Side-chain recognition between a nanobody and a Prosthecobacter nucleotidyltransferase domain

The target is a nucleotidyltransferase domain-containing protein from Prosthecobacter sp., or possibly one domain of it: MVAKQDIEEYCQRIAREFRPERIILFGSHAYGTPDENSDVDLMVVMPRQPGSRQEQDIQIRRRVQADFPVDLLVRDPLEVAQRLRENDTFMQVVTQHGRVMYENRHA

The starting binder is a nanobody (VHH) of 118 residues: QVQLQESGGGLVQPGGSLRLSCAASGSTFGIRVMGWYRQVPGKERELVATIATNGSTKFADSARGRFTISRGNAKNTVYLQMNNLKPEDTAVYYCWSLSKGPKWRLTWGQGTQVTVSS

The predicted pose of the binder on its target:
């Protein structure tokens, strides 16, 4: 079973390396009943770099390795704001029920 | 996949109460959050209430204090208890579920009409 402390430490390592606006834990580890095979679901809110979003999550995985299964969704802050203005239910649930693991106070 | 069946809507006087239910069937193992939104024709939909599998709940400001959301014994049924209903609560109420499979998926029900009128 993945410990909450391990998830916290992983998020802090991402924060140090990438300085995102926020990291939000969602899914089974935030509001479900996780088992030993459950992915740790994280949304990393940070500006889109030139290139595809798929490359940003790969960059994070390569530079900050996890000892547990992790599913990273990287999202641009402007895209998050637009989805919330559109009442996107997925985005509302992630932001309302998710656990903020890191937040940049100056973002 | 997941199918959702709402019930419990109807006509009620101001100050009255209704209890909506939503039963999920099909591939329900992956469900992580269920809830309700409402739609008044011509207006944007409003997320009314959510309940996660750990029992955590959230409510729209307009519903806070008047509505409660709960899960049934089978855990695939959710209830929205609506008390002290006001004319502005008139809407079609839709149940929804958010499930994790290979990716996250939302499923919506067909809606149930709630009308608050004297």
């Amino acid at each position: 079973m993945v410990a909450k402390q391990d998830i916290e430490e992983y998020c802090q390592r991402i924060a140090r390396e990438f300085r995102p606006e926020r990291i939000i834990l969602f899914g089974s580890h935030a509001y479900g009943t996780p088992d030993e095979n459950s992915d740790v679901d994280l949304m990393v809110v940070m500006p889109r770099q030139p290139g595809s979003r798929q490359e940003q999550d790969i960059q994070i995985r390569r530079r900050v390795q996890a000892d547990f299964p992790v599913d990273l969704l990287v999202r641009d802050p402007l895209e998050v704001a637009q989805r919330l203005r559109e009442n996107d239910t997925f985005m509302q649930v992630v932001t309302q029920h998710g656990r903020v693991m890191y937040e940049n106070r100056h973002a | 996949q997941v199918q959702l069946q709402e019930s419990g809507g109807g006509l009620v006087q101001p100050g009255g109460s209704l209890r909506l239910s939503c039963a999920a069937s099909g591939s329900t193992f992956g469900i992580r959050v269920m809830g309700w939104y409402r739609q008044v024709p011509g207006k944007e939909r409003e997320l009314v209430a959510t309940i996660a599998t750990n029992g955590s709940t959230k409510f729209a400001d307009s519903a806070r204090g008047r509505f409660t959301i709960s899960r049934g014994n089978a855990k695939n049924t959710v209830y929205l208890q609506m008390n002290n209903l006001k004319p502005e609560d008139t809407a079609v109420y839709y149940c929804w579920s958010l499930s994790k499979g290979p990716k996250w998926r939302l499923t919506w029900g067909q809606g149930t009409q709630v009308t608050v009128s004297s």

Residues are numbered sequentially along each chain, not by an antibody scheme. All structures and binding outcomes here are computer predictions, not measurements.

The nanobody meets the target with all three CDR loops. CDR1 and CDR2 gather around target Y31, and CDR2 also reaches the helix bearing Q96 and H97. In CDR3, W96, L98 and L106 cover target T89, F90 and V93, W104 lies against target F26, G27, D41 and F90, and K100 pairs with target D41 and D71. The framework adds contacts with target N87 and Q92. Each round mutates the running best, which is initially this design.

Round 1. W104→N in CDR3 makes the nanobody far less likely to bind, by the model. The tryptophan spans target F26, G27, D41 and F90, whereas the asparagine variant cannot be placed reliably. A small polar amide probably cannot replace a broad ring against two phenylalanines. The starting design is kept.

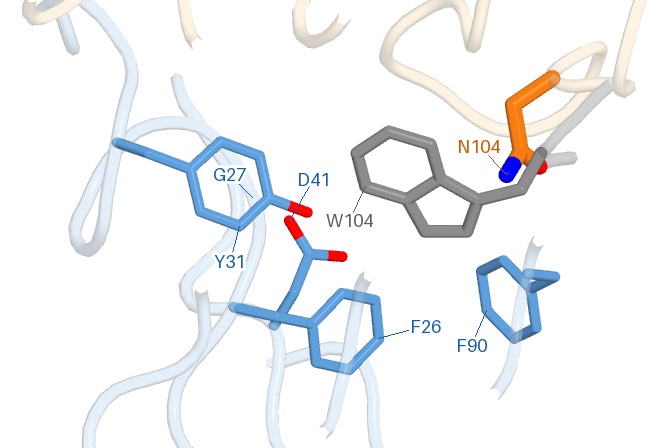
W104→N laid onto the earlier pose near target F26, G27, D41 and F90, with the old side chain gray, the new one orange and target residues blue. In every panel, a dashed line is a polar contact in that particular model; some don't hold up in repeat predictions, and the text doesn't count them.

Round 2. With L106→R in CDR3, predicted binding is reduced. The leucine rests on target T89, while arginine reaches F90 and forms a salt bridge with D88. Binder W96 and W108 gain contacts with target T89, and binder L47 leaves target Q92. The new ion pair may not repay the cost of bringing a charge onto a largely nonpolar patch, and leucine stays.

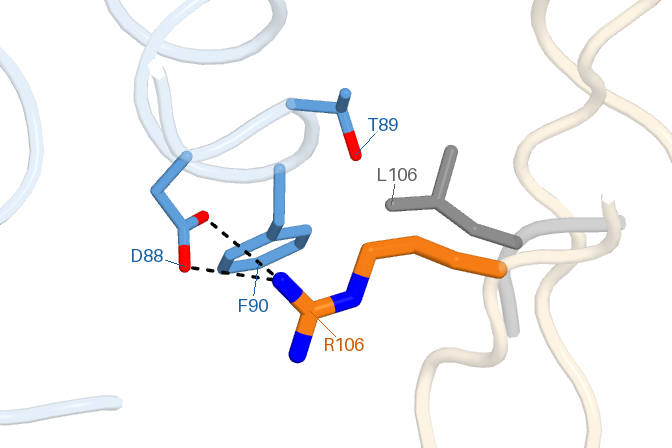
L106→R beside target D88, T89 and F90.

Round 3. L106→Y, at the same position, is predicted to bind more weakly. No dependable pose emerges to show what replaces the leucine's contact with target T89. The rigid ring may be too bulky for this site, and the mutation is dropped.

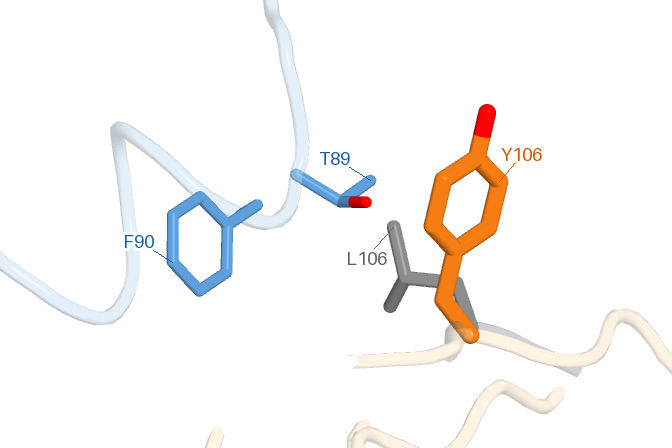
L106→Y beside target T89 and F90.

Round 4. A52→T in CDR2 improves predicted binding. Alanine touches only target Y31, while threonine keeps that contact and also reaches H97. The slightly larger, branched side chain appears to fill space between the two rings. This variant becomes the running best.

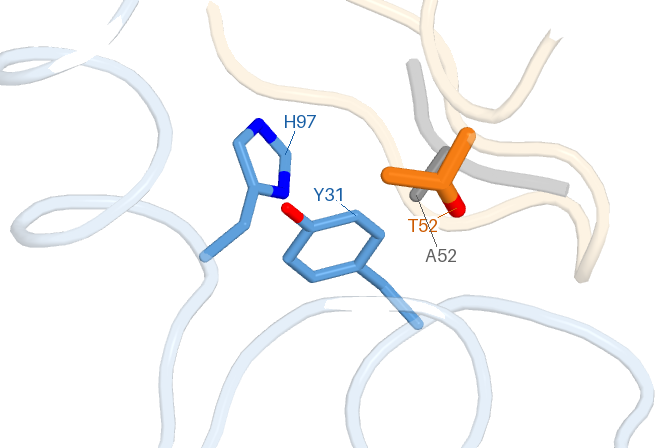
A52→T with target Y31 and H97.

Round 5. N54→Q and S56→K are made together in CDR2, and the predicted effect is negative. Binder N54 lies against target Y31 and shares a backbone-to-backbone hydrogen bond with it. Glutamine gives up both, bonding to the backbone of target G32 and touching G32 and T33. Position 56 only grazes target H97 as either residue. Losing the hold on Y31 is a plausible cause, though the two effects cannot be separated. Neither mutation is kept.

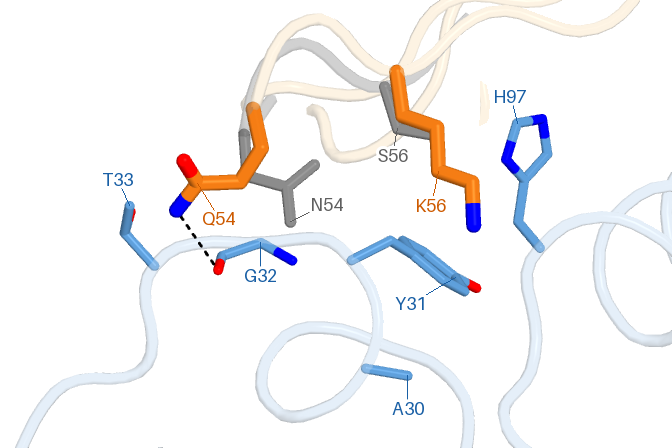
N54→Q and S56→K near target Y31, G32, T33 and H97.

Round 6. K58→Y in CDR2 leaves predicted binding essentially unchanged. The side chain's contact moves from target H97 to Q96. Binder L98 gains target T89, while framework R45 and L47 lose contacts with target N87 and Q92, respectively. These exchanges seem to cancel, and lysine remains.

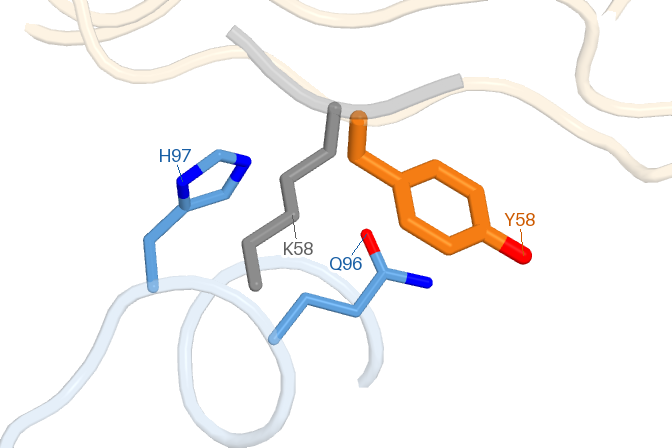
K58→Y beside target Q96 and H97.

Round 7. Combining T52→S in CDR2 with K100→F in CDR3 greatly reduces predicted binding. The model finds no convincing arrangement for the complex. Serine lacks the methyl group of the threonine that touches target Y31 and H97, and phenylalanine cannot form the lysine's salt bridges with target D41 and D71. A nonpolar ring facing these acids looks the more damaging change, but neither is tested alone. Both are discarded.

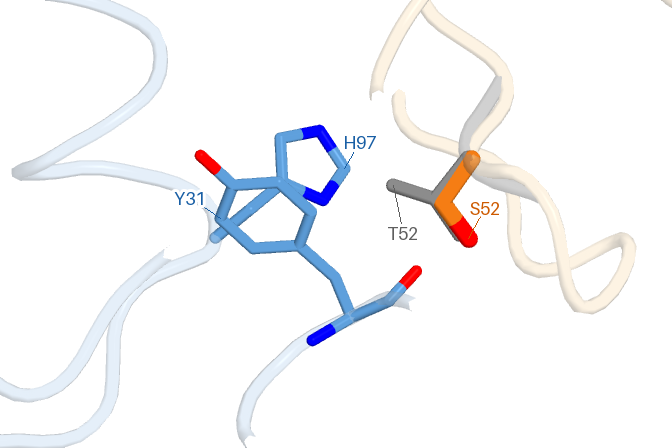
T52→S laid onto the earlier pose, with target Y31 and H97.

Round 8. After W96→L in CDR3, the nanobody is about as likely to bind as before, by the model. Tryptophan covers target T89 and V93, whereas leucine only brushes T89. Binder W108 now touches T89, which may compensate. Elsewhere, binder R32 trades its hydrogen bond to target S28 for packing, and binder L47 loses target Q92. The large ring seems dispensable here, but with no gain the running best keeps W96.

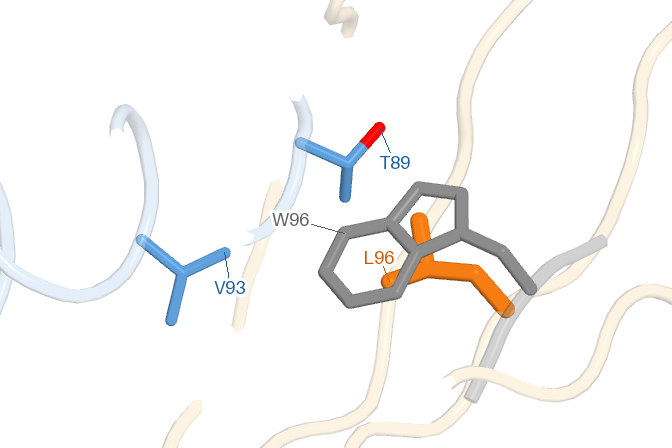
W96→L beside target T89 and V93.

Round 9. L98→F in CDR3 is predicted to weaken binding. Both side chains lie against target F90 and V93. Binder N54 exchanges its backbone-to-backbone bond with target Y31 for a side-chain bond, and binder T53 and W104 gain hydrogen bonds to target T33 and D41. The contacts do not clearly explain the decline, although the larger ring may disturb the fit. Leucine is retained.

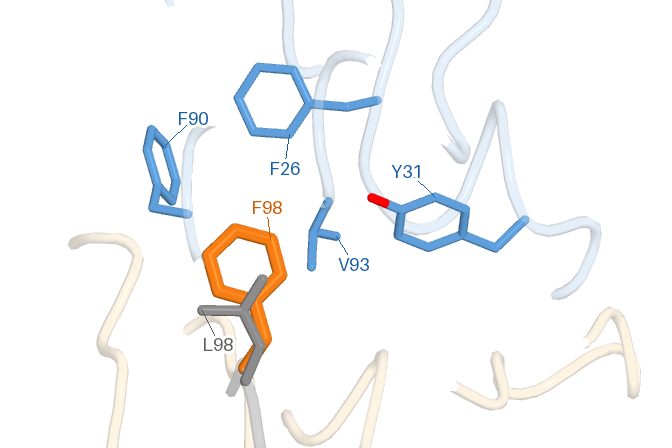
L98→F among target F26, Y31, F90 and V93.

Round 10. The predicted effect of W104→T in CDR3 is strongly negative. The variant has no trustworthy pose, and threonine is presumably much too short to cover target F26, G27, D41 and F90 as tryptophan does. The running best stands.

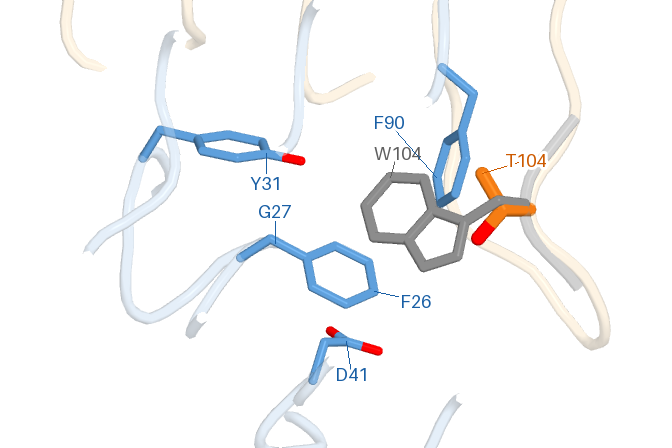
W104→T laid onto the earlier pose, near target F26, G27, D41 and F90.

Round 11. With N54→S in CDR2, predicted binding is about the same. Serine preserves the backbone-to-backbone bond with target Y31, adds a side-chain bond to that backbone, and packs against G32 instead of Y31. Set beside round 5, this suggests that the backbone pairing matters more than the asparagine itself. N54 is carried forward.

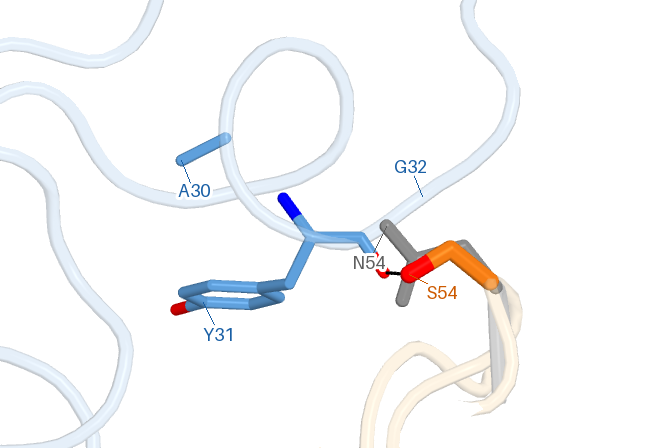
N54→S beside target A30, Y31 and G32.

Round 12. W104→N returns, now in the design carrying T52, and is predicted to bind far more weakly. Once more the complex cannot be modelled with confidence without the ring that meets target F26, G27, D41 and F90. The gain in CDR2 evidently does not offset that loss, so tryptophan stays.

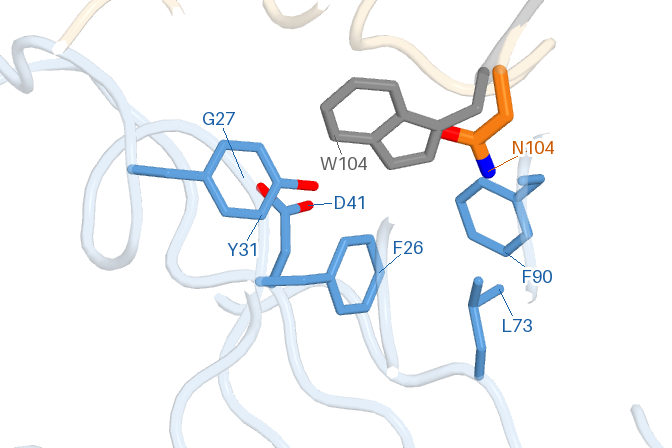
W104→N among target F26, G27, D41, L73 and F90.

Round 13. W96→S and L106→Y, both in CDR3, together make binding much less likely, by the model. Both original residues contact target T89, and W96 also contacts V93, but the variant's placement is uncertain. Tyrosine alone is already unfavorable in round 3, and serine may add to the harm by removing nonpolar cover that leucine partly preserves in round 8. The pair is rejected.

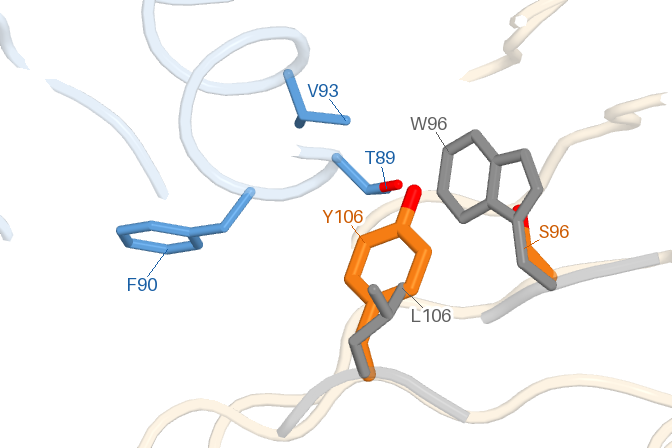
W96→S and L106→Y near target T89, F90 and V93.

Round 14. R32→Q in CDR1 is predicted to bind more tightly. Arginine makes a hydrogen bond to target S28, while glutamine bonds to the S28 backbone and settles against both G27 and S28. A shorter, neutral amide probably fits more closely against this stretch of main chain. Q32 joins T52 in the running best.

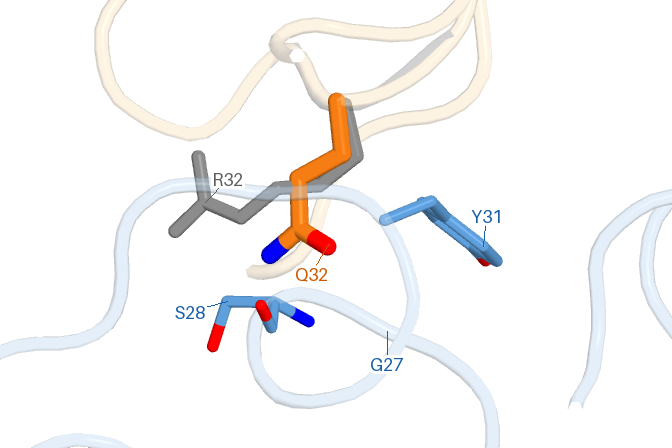
R32→Q beside target G27, S28 and Y31.

Round 15. T50→S in CDR2 and L106→V in CDR3 together have a positive predicted effect. Serine keeps the threonine's hydrogen bond and packing with target H97, and valine still rests on target T89. Binder Q32 loses its packing against target S28, and binder S56 loses a hydrogen bond to H97, so the contacts do not explain the gain. Smaller side chains may let the surfaces seat more easily, but neither mutation can be credited alone. Both enter the running best.

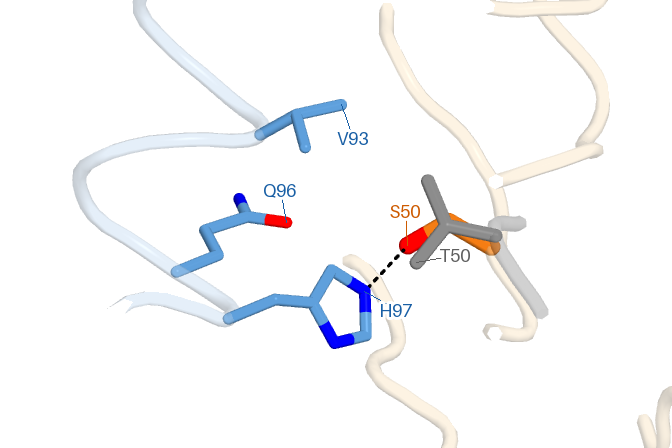
T50→S near target V93, Q96 and H97.

Round 16. L98→N in CDR3 sharply reduces predicted binding. Leucine sits against target F90 and V93, which asparagine scarcely reaches, and the contacts of binder Q32 and Y37 also shift. The two side chains are of broadly similar size, so the likely problem is a polar amide on a hydrophobic surface. L98 is kept.

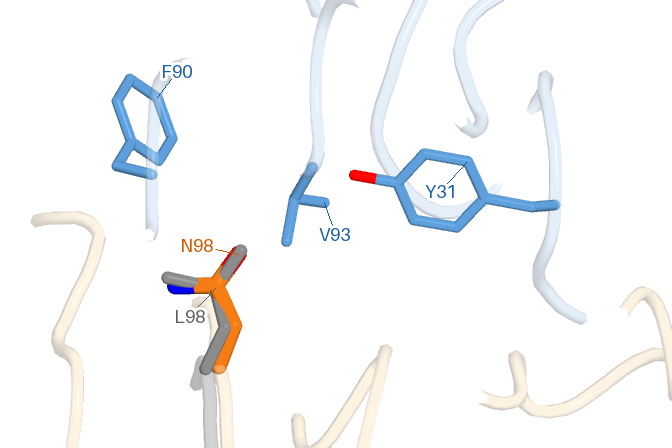
L98→N among target Y31, F90 and V93.

Round 17. With V33→M in CDR1, the nanobody is less likely to bind, by the model. Methionine keeps the valine's contacts with target Y31 and V93 and adds H97. Binder Q32, K100 and V106 also gain packing, while binder K58 loses target Q96. The added contacts do not account for the result, though a long, flexible chain may crowd a site that valine already fills. Valine remains.

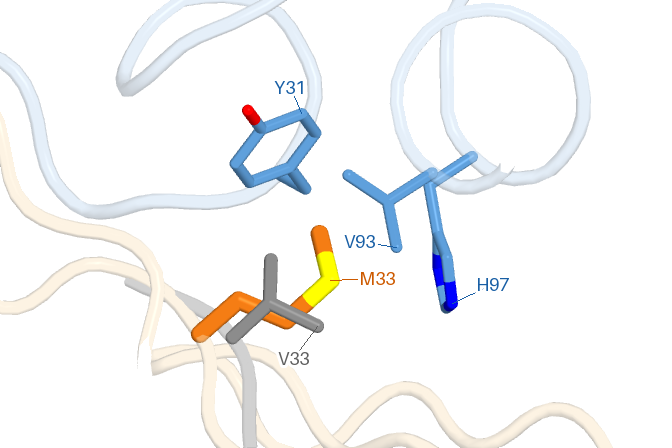
V33→M among target Y31, V93 and H97.

The overall best design is that of round 15, carrying R32→Q, T50→S, A52→T and L106→V: QVQLQESGGGLVQPGGSLRLSCAASGSTFGIQVMGWYRQVPGKERELVASITTNGSTKFADSARGRFTISRGNAKNTVYLQMNNLKPEDTAVYYCWSLSKGPKWRVTWGQGTQVTVSS

By the model, it is far more likely to bind than the starting design, although confidence in its predicted interface is only moderate.

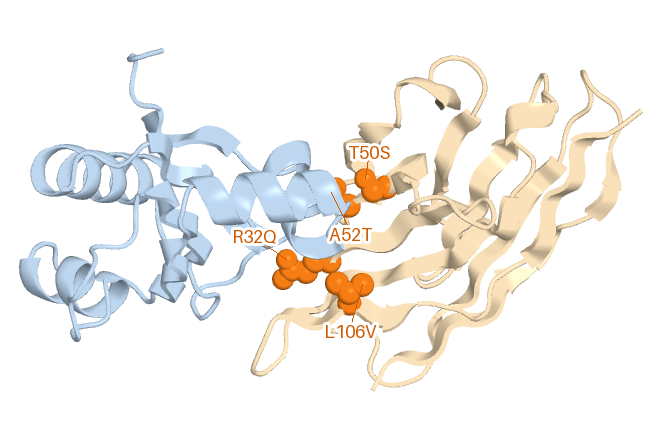
The whole final complex, with the target pale blue, the binder pale orange and the side chains that differ from the start as orange spheres.

The predictions favor a binder whose CDR3 covers the target's nonpolar surface, with tryptophan at 104 against target F26, G27 and F90, and leucine at 98 against F90 and V93. Lysine at 100, which in the final model pairs with target D39, D41 and D71, is probably worth keeping, although it is never changed alone. Near target T89, binder position 106 suits a compact aliphatic residue, and 96 accepts tryptophan or leucine.

Around target Y31 and H97, the predictions favor small binder side chains: valine at 33, threonine at 52, and serine at 50 when paired with valine at 106. They also favor glutamine at 32 for the backbone of target S28, and asparagine or serine at 54, both of which preserve the backbone pairing with Y31. Position 58 tolerates lysine or tyrosine.

The changes to avoid, on these predictions, are small polar residues at binder positions 98 and 104, and longer or bulkier ones at 33, 98 and 106, even when they bring an extra contact or a salt bridge.